# Side-chain swaps in an antibody Fv against a GntR family regulator

The target was a GntR family transcriptional regulator from Micromonosporaceae, possibly a single domain of the protein.

Target sequence: MDELIKDLLRRIEVGEFQPGSQIPSTQELSDHYDVSVSTIHRAVAKLRGQGVLVGRPGRGVFVAESTRR

Starting Fv, with the heavy chain (HC) and light chain (LC) each numbered sequentially: VH: EVQLVQSGAEVKKPGASVKVSCKASGYSFTADAFHWVRQAPGQGLEWIGYIGPQLDTRTYRRKFQGRVTMTADTSTSTVYMELSSLRSEDTAVYYCARPYGDIFGFAYWGQGTLVTVSS VL: DVQVTQSPSSLSASVGDRVTITCRSSQSLQFSDGIYLLSWYLHKPGKAPQLLIYEANKLQSGVPDRFSGSGSGTDFTLTISSLQPEDFATYYCQQSQYNPWTFGQGTKVEIK

Co-folded model of the target and the binder:
């Protein structure tokens, strides 16, 4: 869990997923990290709690907007 | 023990600004976003927005866009909310609040800060 | 924005009564299979709000089991099985599935 969250944060921080963009689906992340869908849901939940990810109606999960100024 | 301790009550005139602080302890400063919620006299709870210190993210409710600024100081484990161009309608108790881990409700709340705007 | 609307706005009840408050969302609050991001709070004047229920039906630590939550999709219910003197307060539902996070307008539970 902690390693998964750290890696996903790193991928976002380095710009693999840009601010305002949609992250891969839960199934795609489950396959990538070789963990259960439930484990991905928990990791996404933690990142949404941190304000890193947001849900959009009918659209899925996105990287939050950031102003680095 | 998780705590959110806010700055004291403020009295302001219309057109001024107020900056409320929220100091966190007992829980990682970057683990969860800090949200601000207010309650005007006789009104319900109103979400203002959040600051996520992990990646310096911010989201403000549309009605506050342009008047609110949220900042974080990791070195003091403190977040701030500044509200400018104050009006009498901004008189309220302002709370900072945090979710906790995989709990998506506000598990932790500051004690509240009364901001009174009067001419 | 996703709106959540509570019913009723106020009610009068006696100690020992069963109380039911409803919350309807303009959009489904489903996060994942069986998980809905709807919370319930108790709020008394001069105090910070207190989280009662998270994920629609999960009881927060330290909250008495006379409080329960149910519902799915867009329709949710808070139930107090036997009202106690300390339960006279205003109750709020709140969705956290979509930004901005939004609260219901509140339900004031008053002594009869």
């Amino acid at each position: 869990m902690d390693e998964l969250i750290k890696d996903l944060l790193r991928r976002i921080e380095v710009g693999e997923f840009q601010p305002g963009s949609q992250i891969p689906s839960t199934q795609e992340l489950s396959d990538h990290y070789d963990v259960s869908v439930s484990t991905i849901h928990r990791a996404v939940a933690k990142l949404r709690g941190q304000g890193v990810l947001v849900g959009r109606p009918g659209r899925g999960v996105f990287v939050a907007e950031s102003t680095r100024r | 023990e998780v705590q959110l301790v806010q700055s004291g009550a403020e009295v302001k005139k219309p057109g001024a600004s107020v900056k409320v602080s929220c100091k966190a302890s007992g829980y990682s400063f970057t683990a969860d976003a800090f949200h601000w919620v207010r309650q005007a006299p006789g009104q319900g709870l109103e979400w203002i927005g959040y600051i996520g210190p992990q990646l310096d993210t911010r989201t403000y409710r549309r009605k506050f866009q342009g008047r609110v600024t949220m900042t974080a100081d990791t070195s003091t484990s403190t977040v701030y909310m500044e509200l400018s161009s104050l009006r009498s309608e901004d008189t309220a108790v302002y709370y900072c609040a945090r979710p906790y881990g995989d709990i998506f409700g506000f598990a932790y709340w500051g004690q509240g800060t009364l901001v009174t705007v009067s001419s | 924005d996703v709106q959540v609307t509570q019913s009723p706005s106020s009610l009068s009840a006696s100690v020992g009564d069963r109380v039911t408050i409803t919350c309807r969302s303009s959009q489904s609050l489903q996060f994942s299979d069986g998980i809905y991001l709807l919370s319930w709070y108790l709020h008394k004047p001069g105090k910070a709000p207190q989280l009662l229920i998270y994920e629609a039906n999960k009881l927060q630590s330290g909250v008495p089991d006379r409080f329960s939550g149910s519902g799915s999709g867009t329709d949710f219910t808070l139930t107090i099985s036997s009202l106690q003197p300390e339960d006279f307060a205003t109750y709020y539902c709140q969705q956290s599935q979509y930004n901005p996070w939004t609260f219901g307008q509140g339900t004031k539970v008053e002594i009869k």

All structures, and all judgments of whether a swap strengthened, weakened or preserved binding, came from computation rather than measurement.

## 1. HC F104I

HC F104I, when placed in the starting Fv, left predicted binding where it was. The starting Fv had no reliably modelled position on the target, so the contacts of HC Phe104 in CDR-H3 were unknown. The isoleucine rested against Ala45 in a target helix, but this nonpolar contact brought no clear advantage. The starting Fv remained the parent, the design on which the next swap was made.

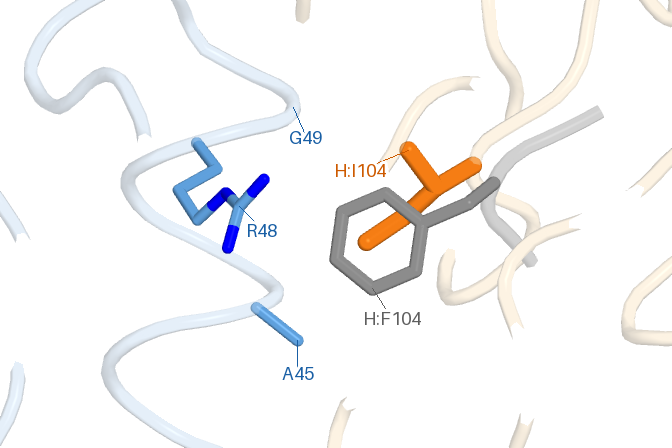
HC F104I near target Ala45, Arg48 and Gly49, with the old side chain in gray, the new one in orange and target residues in blue. The close-ups each come from a single predicted structure, whose polar contacts are dashed; some don't hold up in repeat predictions, and the text doesn't count them.

## 2. HC A31S

With HC A31S, affinity was expected to stay put. The swap added a hydroxyl to a small CDR-H1 side chain. Neither parent nor mutant could be placed on the target with confidence, so there were no contacts to interpret. The alanine was kept.

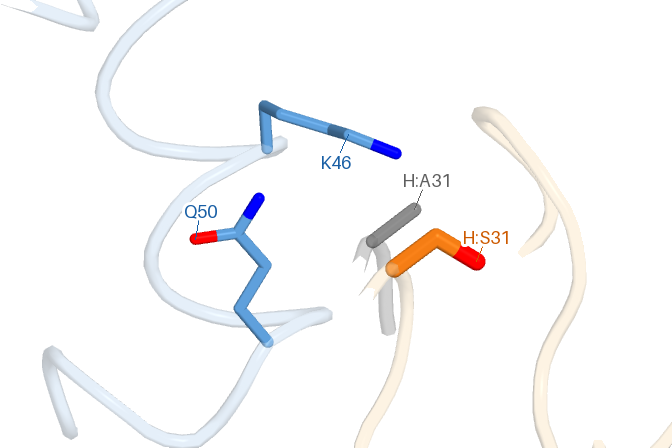
HC A31S with target Lys46 and Gln50.

## 3. LC Y98F

The LC Y98F mutant was classified computationally as affinity-neutral. Removing the hydroxyl from this CDR-L3 ring left the binding arrangement as uncertain as before, so the result said little about what the position needed. The parent was unchanged.

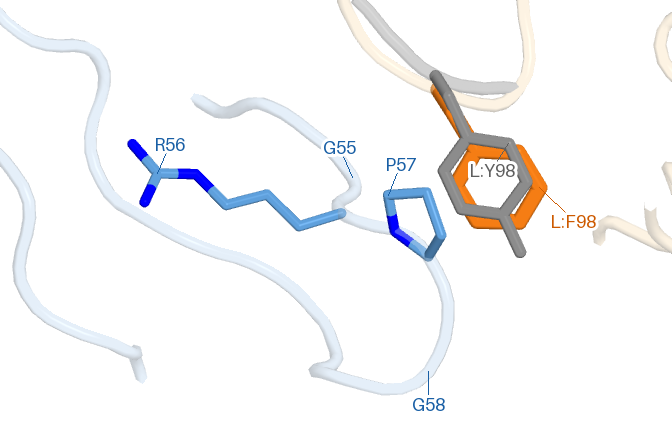
LC Y98F with target Gly55, Arg56, Pro57 and Gly58.

## 4. HC T57I

Placing HC T57I in the parent produced a large favorable shift in predicted binding. With threonine at this CDR-H2 position the complex had been poorly defined, whereas the mutant took up a definite position, with HC Ile57 against Ser66 in a target loop.

Both side chains branch at the beta carbon, but isoleucine carries an ethyl group in place of the hydroxyl. The larger nonpolar surface may have helped seat CDR-H2, although that contact alone hardly explained the size of the gain. This mutant became the parent.

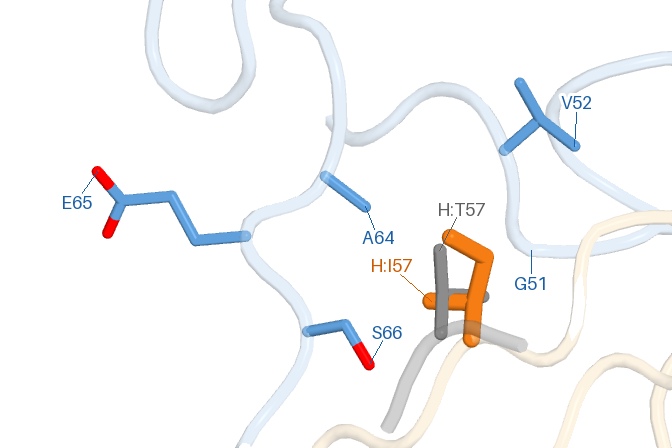
HC T57I with target Gly51, Val52, Ala64, Glu65 and Ser66.

## 5. HC Y50T

With HC Y50T, affinity was predicted to decrease. In the parent, HC Tyr50 of CDR-H2 lay against target Gly51 and hydrogen-bonded to its backbone. Threonine made no lasting contact, probably because it was too short to reach.

Nearby, HC Gln54 left target Gln50, HC Ile57 moved from target Ser66 to Val52, and the HC Arg58 backbone lost its hydrogen bond to target Ser66. The swap was dropped.

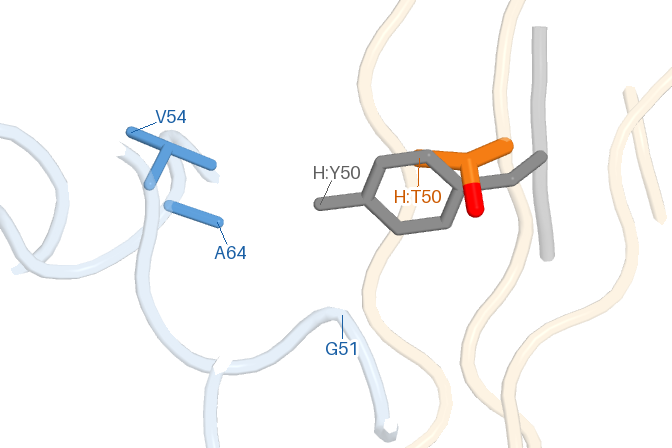
HC Y50T with target Gly51, Val54 and Ala64.

## 6. LC Q97E

The prediction classed LC Q97E as affinity-reducing. LC Gln97 in CDR-L3 had hydrogen-bonded to target Arg48 through both backbone and side chain. Glutamate kept the backbone bond and formed a salt bridge with the arginine, while LC Phe31 lost contact with target Val44.

A charged group must shed tightly held water to enter an interface, and this salt bridge may not have repaid that cost. The glutamine stayed.

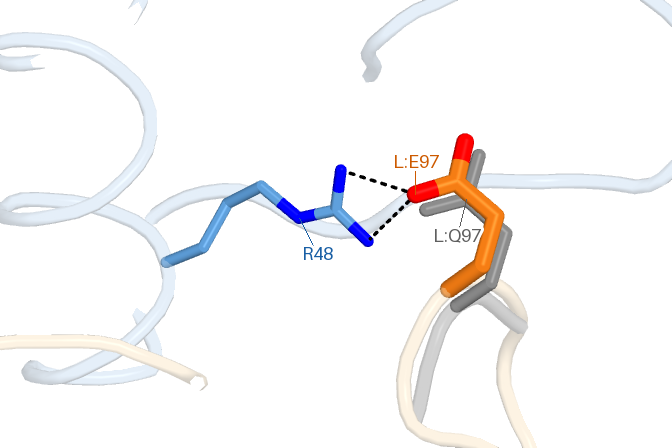
LC Q97E with target Arg48.

## 7. LC Y98F

LC Y98F, now placed in the parent carrying HC Ile57, left modelled binding unchanged. The tyrosine had lain against target Arg56 and Pro57, and phenylalanine kept these contacts while also reaching target Gly55. The hydroxyl therefore appeared dispensable, but its removal offered no benefit and was not carried forward.

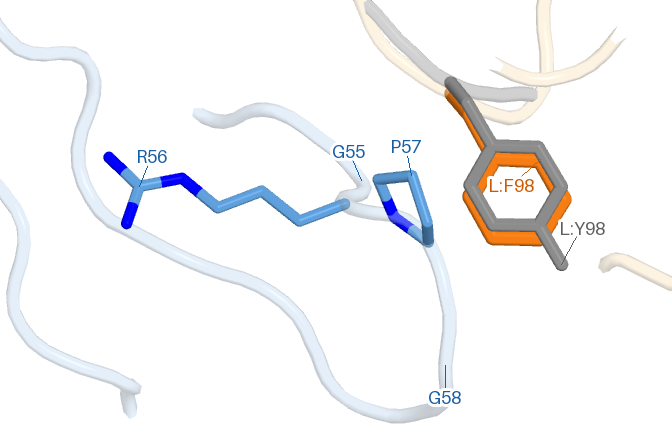
LC Y98F beside the target segment from Gly55 to Gly58.

## 8. HC F104L

With HC F104L, affinity was expected to increase. Leucine touched target Ala45 and Arg48, just as phenylalanine had, and HC Pro99 gained a contact with target Gly49.

A smaller side chain that remained hydrophobic may have let CDR-H3 settle more snugly on the helix. Isoleucine had been neutral here, but in a parent lacking HC Ile57, so the two isomers could not be compared directly. The parent became HC T57I+F104L.

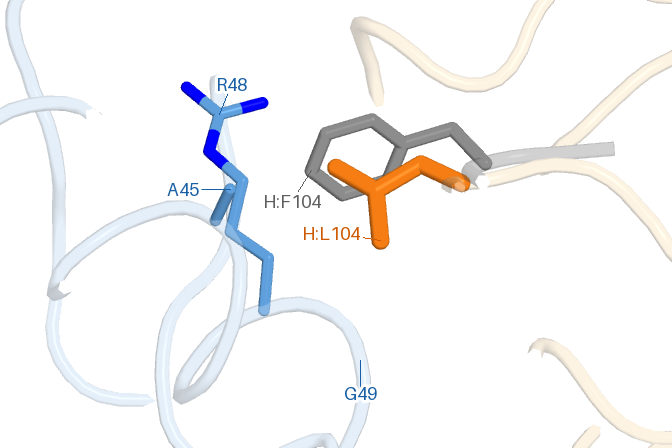
HC F104L with target Ala45, Arg48 and Gly49.

## 9. HC Y50S

The computed classification of HC Y50S was affinity-reducing. Serine preserved neither the packing of tyrosine against target Gly51 nor its hydrogen bond to that backbone, and HC Gln54 again parted from target Gln50. As with threonine, a hydroxyl on a short side chain seemed unable to replace one held at the end of a ring. The tyrosine was retained.

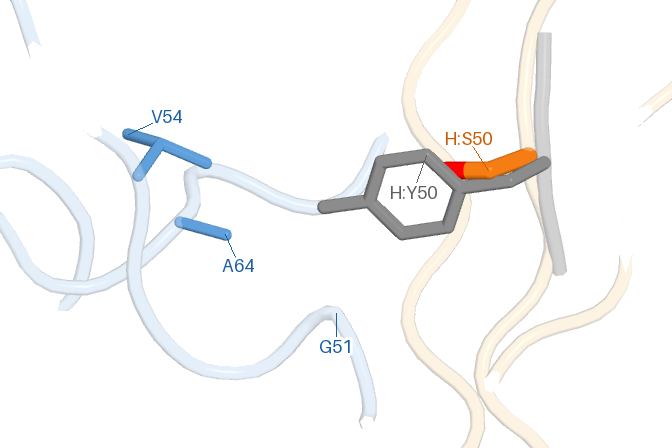
HC Y50S with target Gly51, Val54 and Ala64.

## 10. HC Q54R

Introducing HC Q54R into the parent left predicted binding about level. The CDR-H2 glutamine had rested on target Leu9 and Gln50, which the longer, positively charged arginine only grazed. Since loosening these contacts had little effect, they probably contributed little. The swap was not adopted.

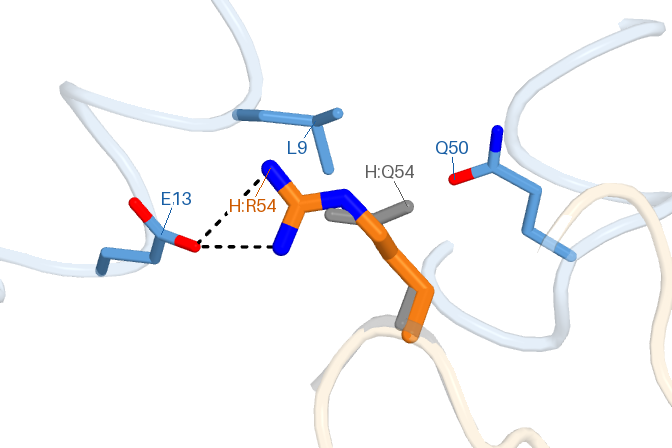
HC Q54R with target Leu9, Glu13 and Gln50.

## 11. LC Y98T

With LC Y98T, affinity was predicted to hold steady. Threonine gave up the ring's contact with target Arg56, stayed against target Pro57 and hydrogen-bonded to the backbone of target Gly55. The neighboring LC Asn99, however, lost its main-chain hydrogen bond to that same glycine. Gains and losses may have cancelled, and the parent kept its tyrosine.

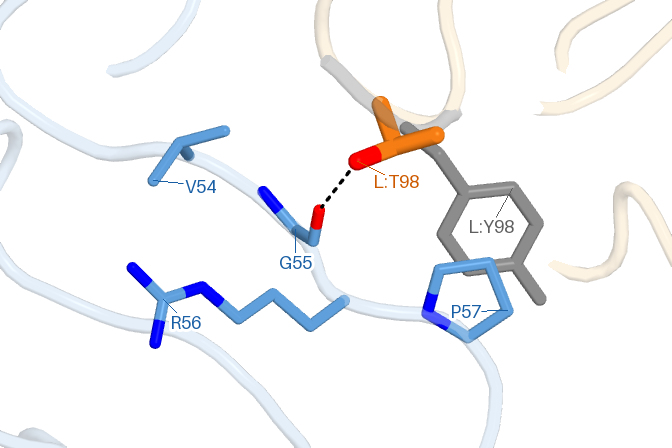
LC Y98T with target Val54, Gly55, Arg56 and Pro57.

## 12. HC R58D

The HC R58D mutant was modelled as affinity-neutral. HC Arg58 in CDR-H2 had used its backbone to hydrogen-bond with target Ser66 and Thr67. Aspartate preserved those bonds, added side-chain hydrogen bonds to target Ser66, Thr67 and the Arg68 backbone, and lay against that arginine in a salt bridge. LC Val2 also met target Pro57.

The richer contacts did not explain the flat result, though bonds to a possibly mobile chain end may be worth little. The parent stood.

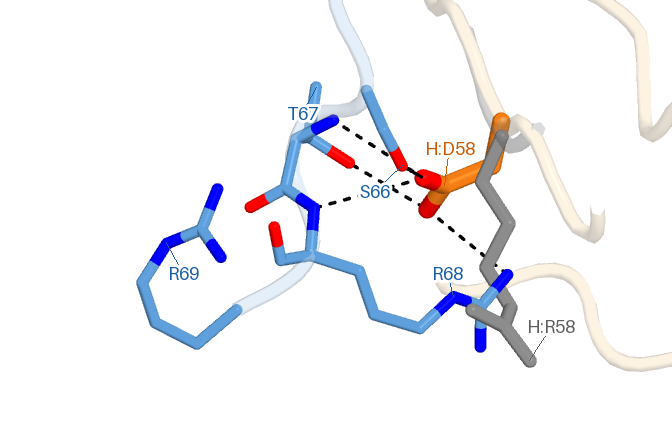
HC R58D with target Ser66, Thr67, Arg68 and Arg69.

## 13. HC L104N

HC L104N, when placed in the parent, shifted predicted binding unfavorably. Leucine had covered target Ala45 and Arg48, whereas asparagine found no stable partner. HC Pro99 also lost target Gly49, and a new hydrogen bond from the LC Ser96 backbone to target Arg48 did not compensate.

Asparagine is close to leucine in size but polar, which suggested that this site needed a hydrophobic surface and that being smaller than phenylalanine was not enough. Leucine was kept.

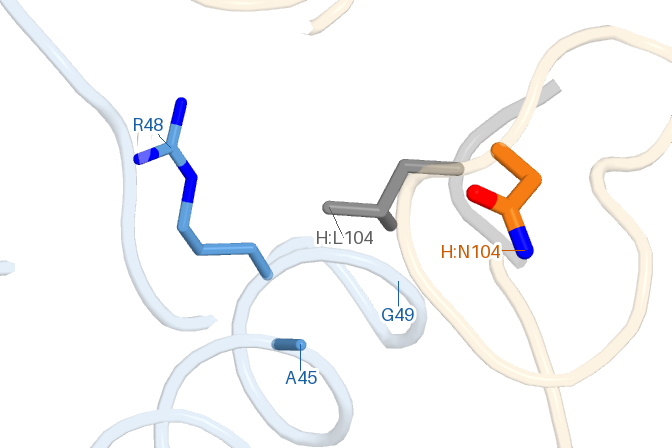
HC L104N with target Ala45, Arg48 and Gly49.

## 14. HC Y50F

With HC Y50F, affinity was expected to fall. The ring still lay on target Gly51 but could no longer hydrogen-bond to its backbone, and HC Gln54 once more lost target Gln50.

This swap removed only the hydroxyl. Together with the threonine and serine mutants, it implied that the position needed both the reach of the ring and the polar group at its tip. The parent was retained.

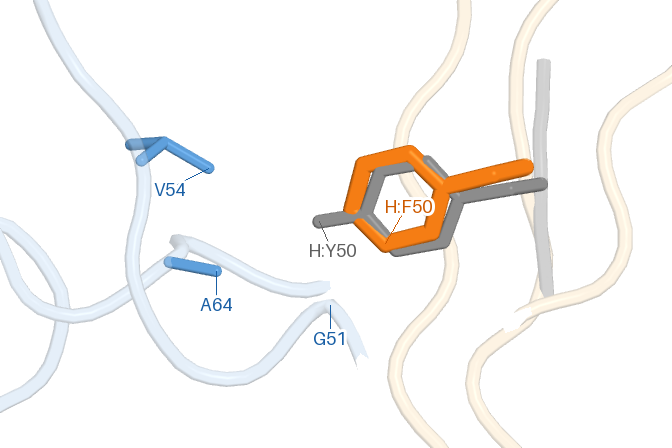
HC Y50F with target Gly51, Val54 and Ala64.

## 15. HC D32N

The prediction classed HC D32N as affinity-enhancing. The CDR-H1 aspartate had simply touched target Gly49, and asparagine added a hydrogen bond to that residue's backbone. An amide can donate to a backbone carbonyl, which a charged carboxylate cannot, so the new bond and the removal of the charge may both have helped.

The gain came despite lost contacts between HC Leu55 and target Leu9, HC Pro99 and target Gly49, and LC Gln27 and target Pro57. The parent became HC D32N+T57I+F104L.

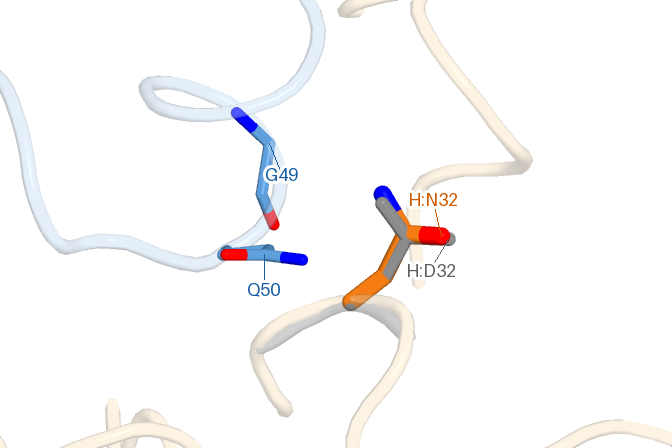
HC D32N with target Gly49 and Gln50.

## 16. HC T59D

HC T59D, added to this parent, left computed binding where it was. The CDR-H2 threonine had only brushed target Glu65, and aspartate made similarly faint contact with target Thr67, suggesting a peripheral position. Elsewhere, HC Ile57 gained target Val52 and Ala64, and the LC Ser96 backbone bonded to target Arg48 while LC Phe31 lost touch with it. The swap was set aside.

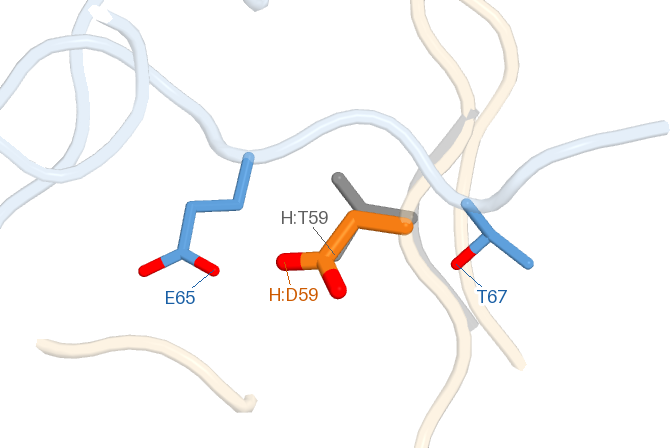
HC T59D with target Glu65 and Thr67.

## 17. LC F31Y

With LC F31Y, affinity was expected to stay about the same. LC Phe31 in CDR-L1 had lain across target His41, Val44, Ala45 and Arg48. Tyrosine added hydrogen bonds to the backbone of target His41 and Ala45 but lost the Val44 contact, perhaps an even exchange. HC Arg58 also no longer sat near the like charge of target Arg69, without evident benefit. Phenylalanine was kept.

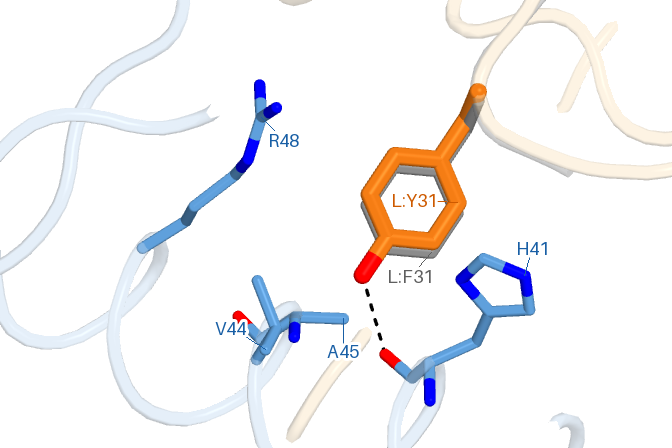
LC F31Y with target His41, Val44, Ala45 and Arg48.

## The resulting design and the target's preferences

The best design was mutant 15, HC D32N+T57I+F104L. It had a confidently modelled interface and was predicted to bind far better than the starting Fv.

Final sequence: VH: EVQLVQSGAEVKKPGASVKVSCKASGYSFTANAFHWVRQAPGQGLEWIGYIGPQLDIRTYRRKFQGRVTMTADTSTSTVYMELSSLRSEDTAVYYCARPYGDILGFAYWGQGTLVTVSS VL: DVQVTQSPSSLSASVGDRVTITCRSSQSLQFSDGIYLLSWYLHKPGKAPQLLIYEANKLQSGVPDRFSGSGSGTDFTLTISSLQPEDFATYYCQQSQYNPWTFGQGTKVEIK

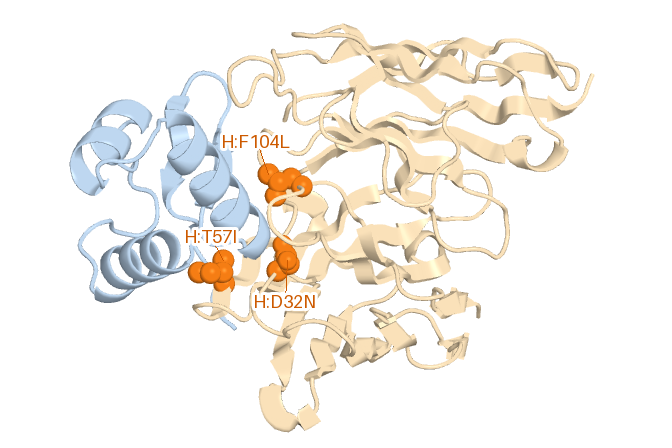
The final complex, with the target in pale blue, the Fv in pale orange and the side chains that differ from the start as orange spheres.

The predictions favored a binder that covered the target helix from His41 to Gln50 and held the adjoining loops. They preferred aliphatic side chains at two positions: isoleucine at HC 57 against target Ser66, which gave the largest gain, and leucine at HC 104 against target Ala45 and Arg48. They also favored neutral hydrogen-bonding groups of suitable reach, with HC Asn32 at the backbone of target Gly49, HC Tyr50 at the backbone of target Gly51 and LC Gln97 at target Arg48.

Either phenylalanine or tyrosine served at LC 31, and HC 54, 58 and 59 and LC 98 tolerated the swaps tried without improving. The changes to avoid, according to the predictions, were shortening HC Tyr50 or removing its hydroxyl, putting a polar side chain at HC 104, and replacing LC Gln97 with glutamate, even though that formed a salt bridge.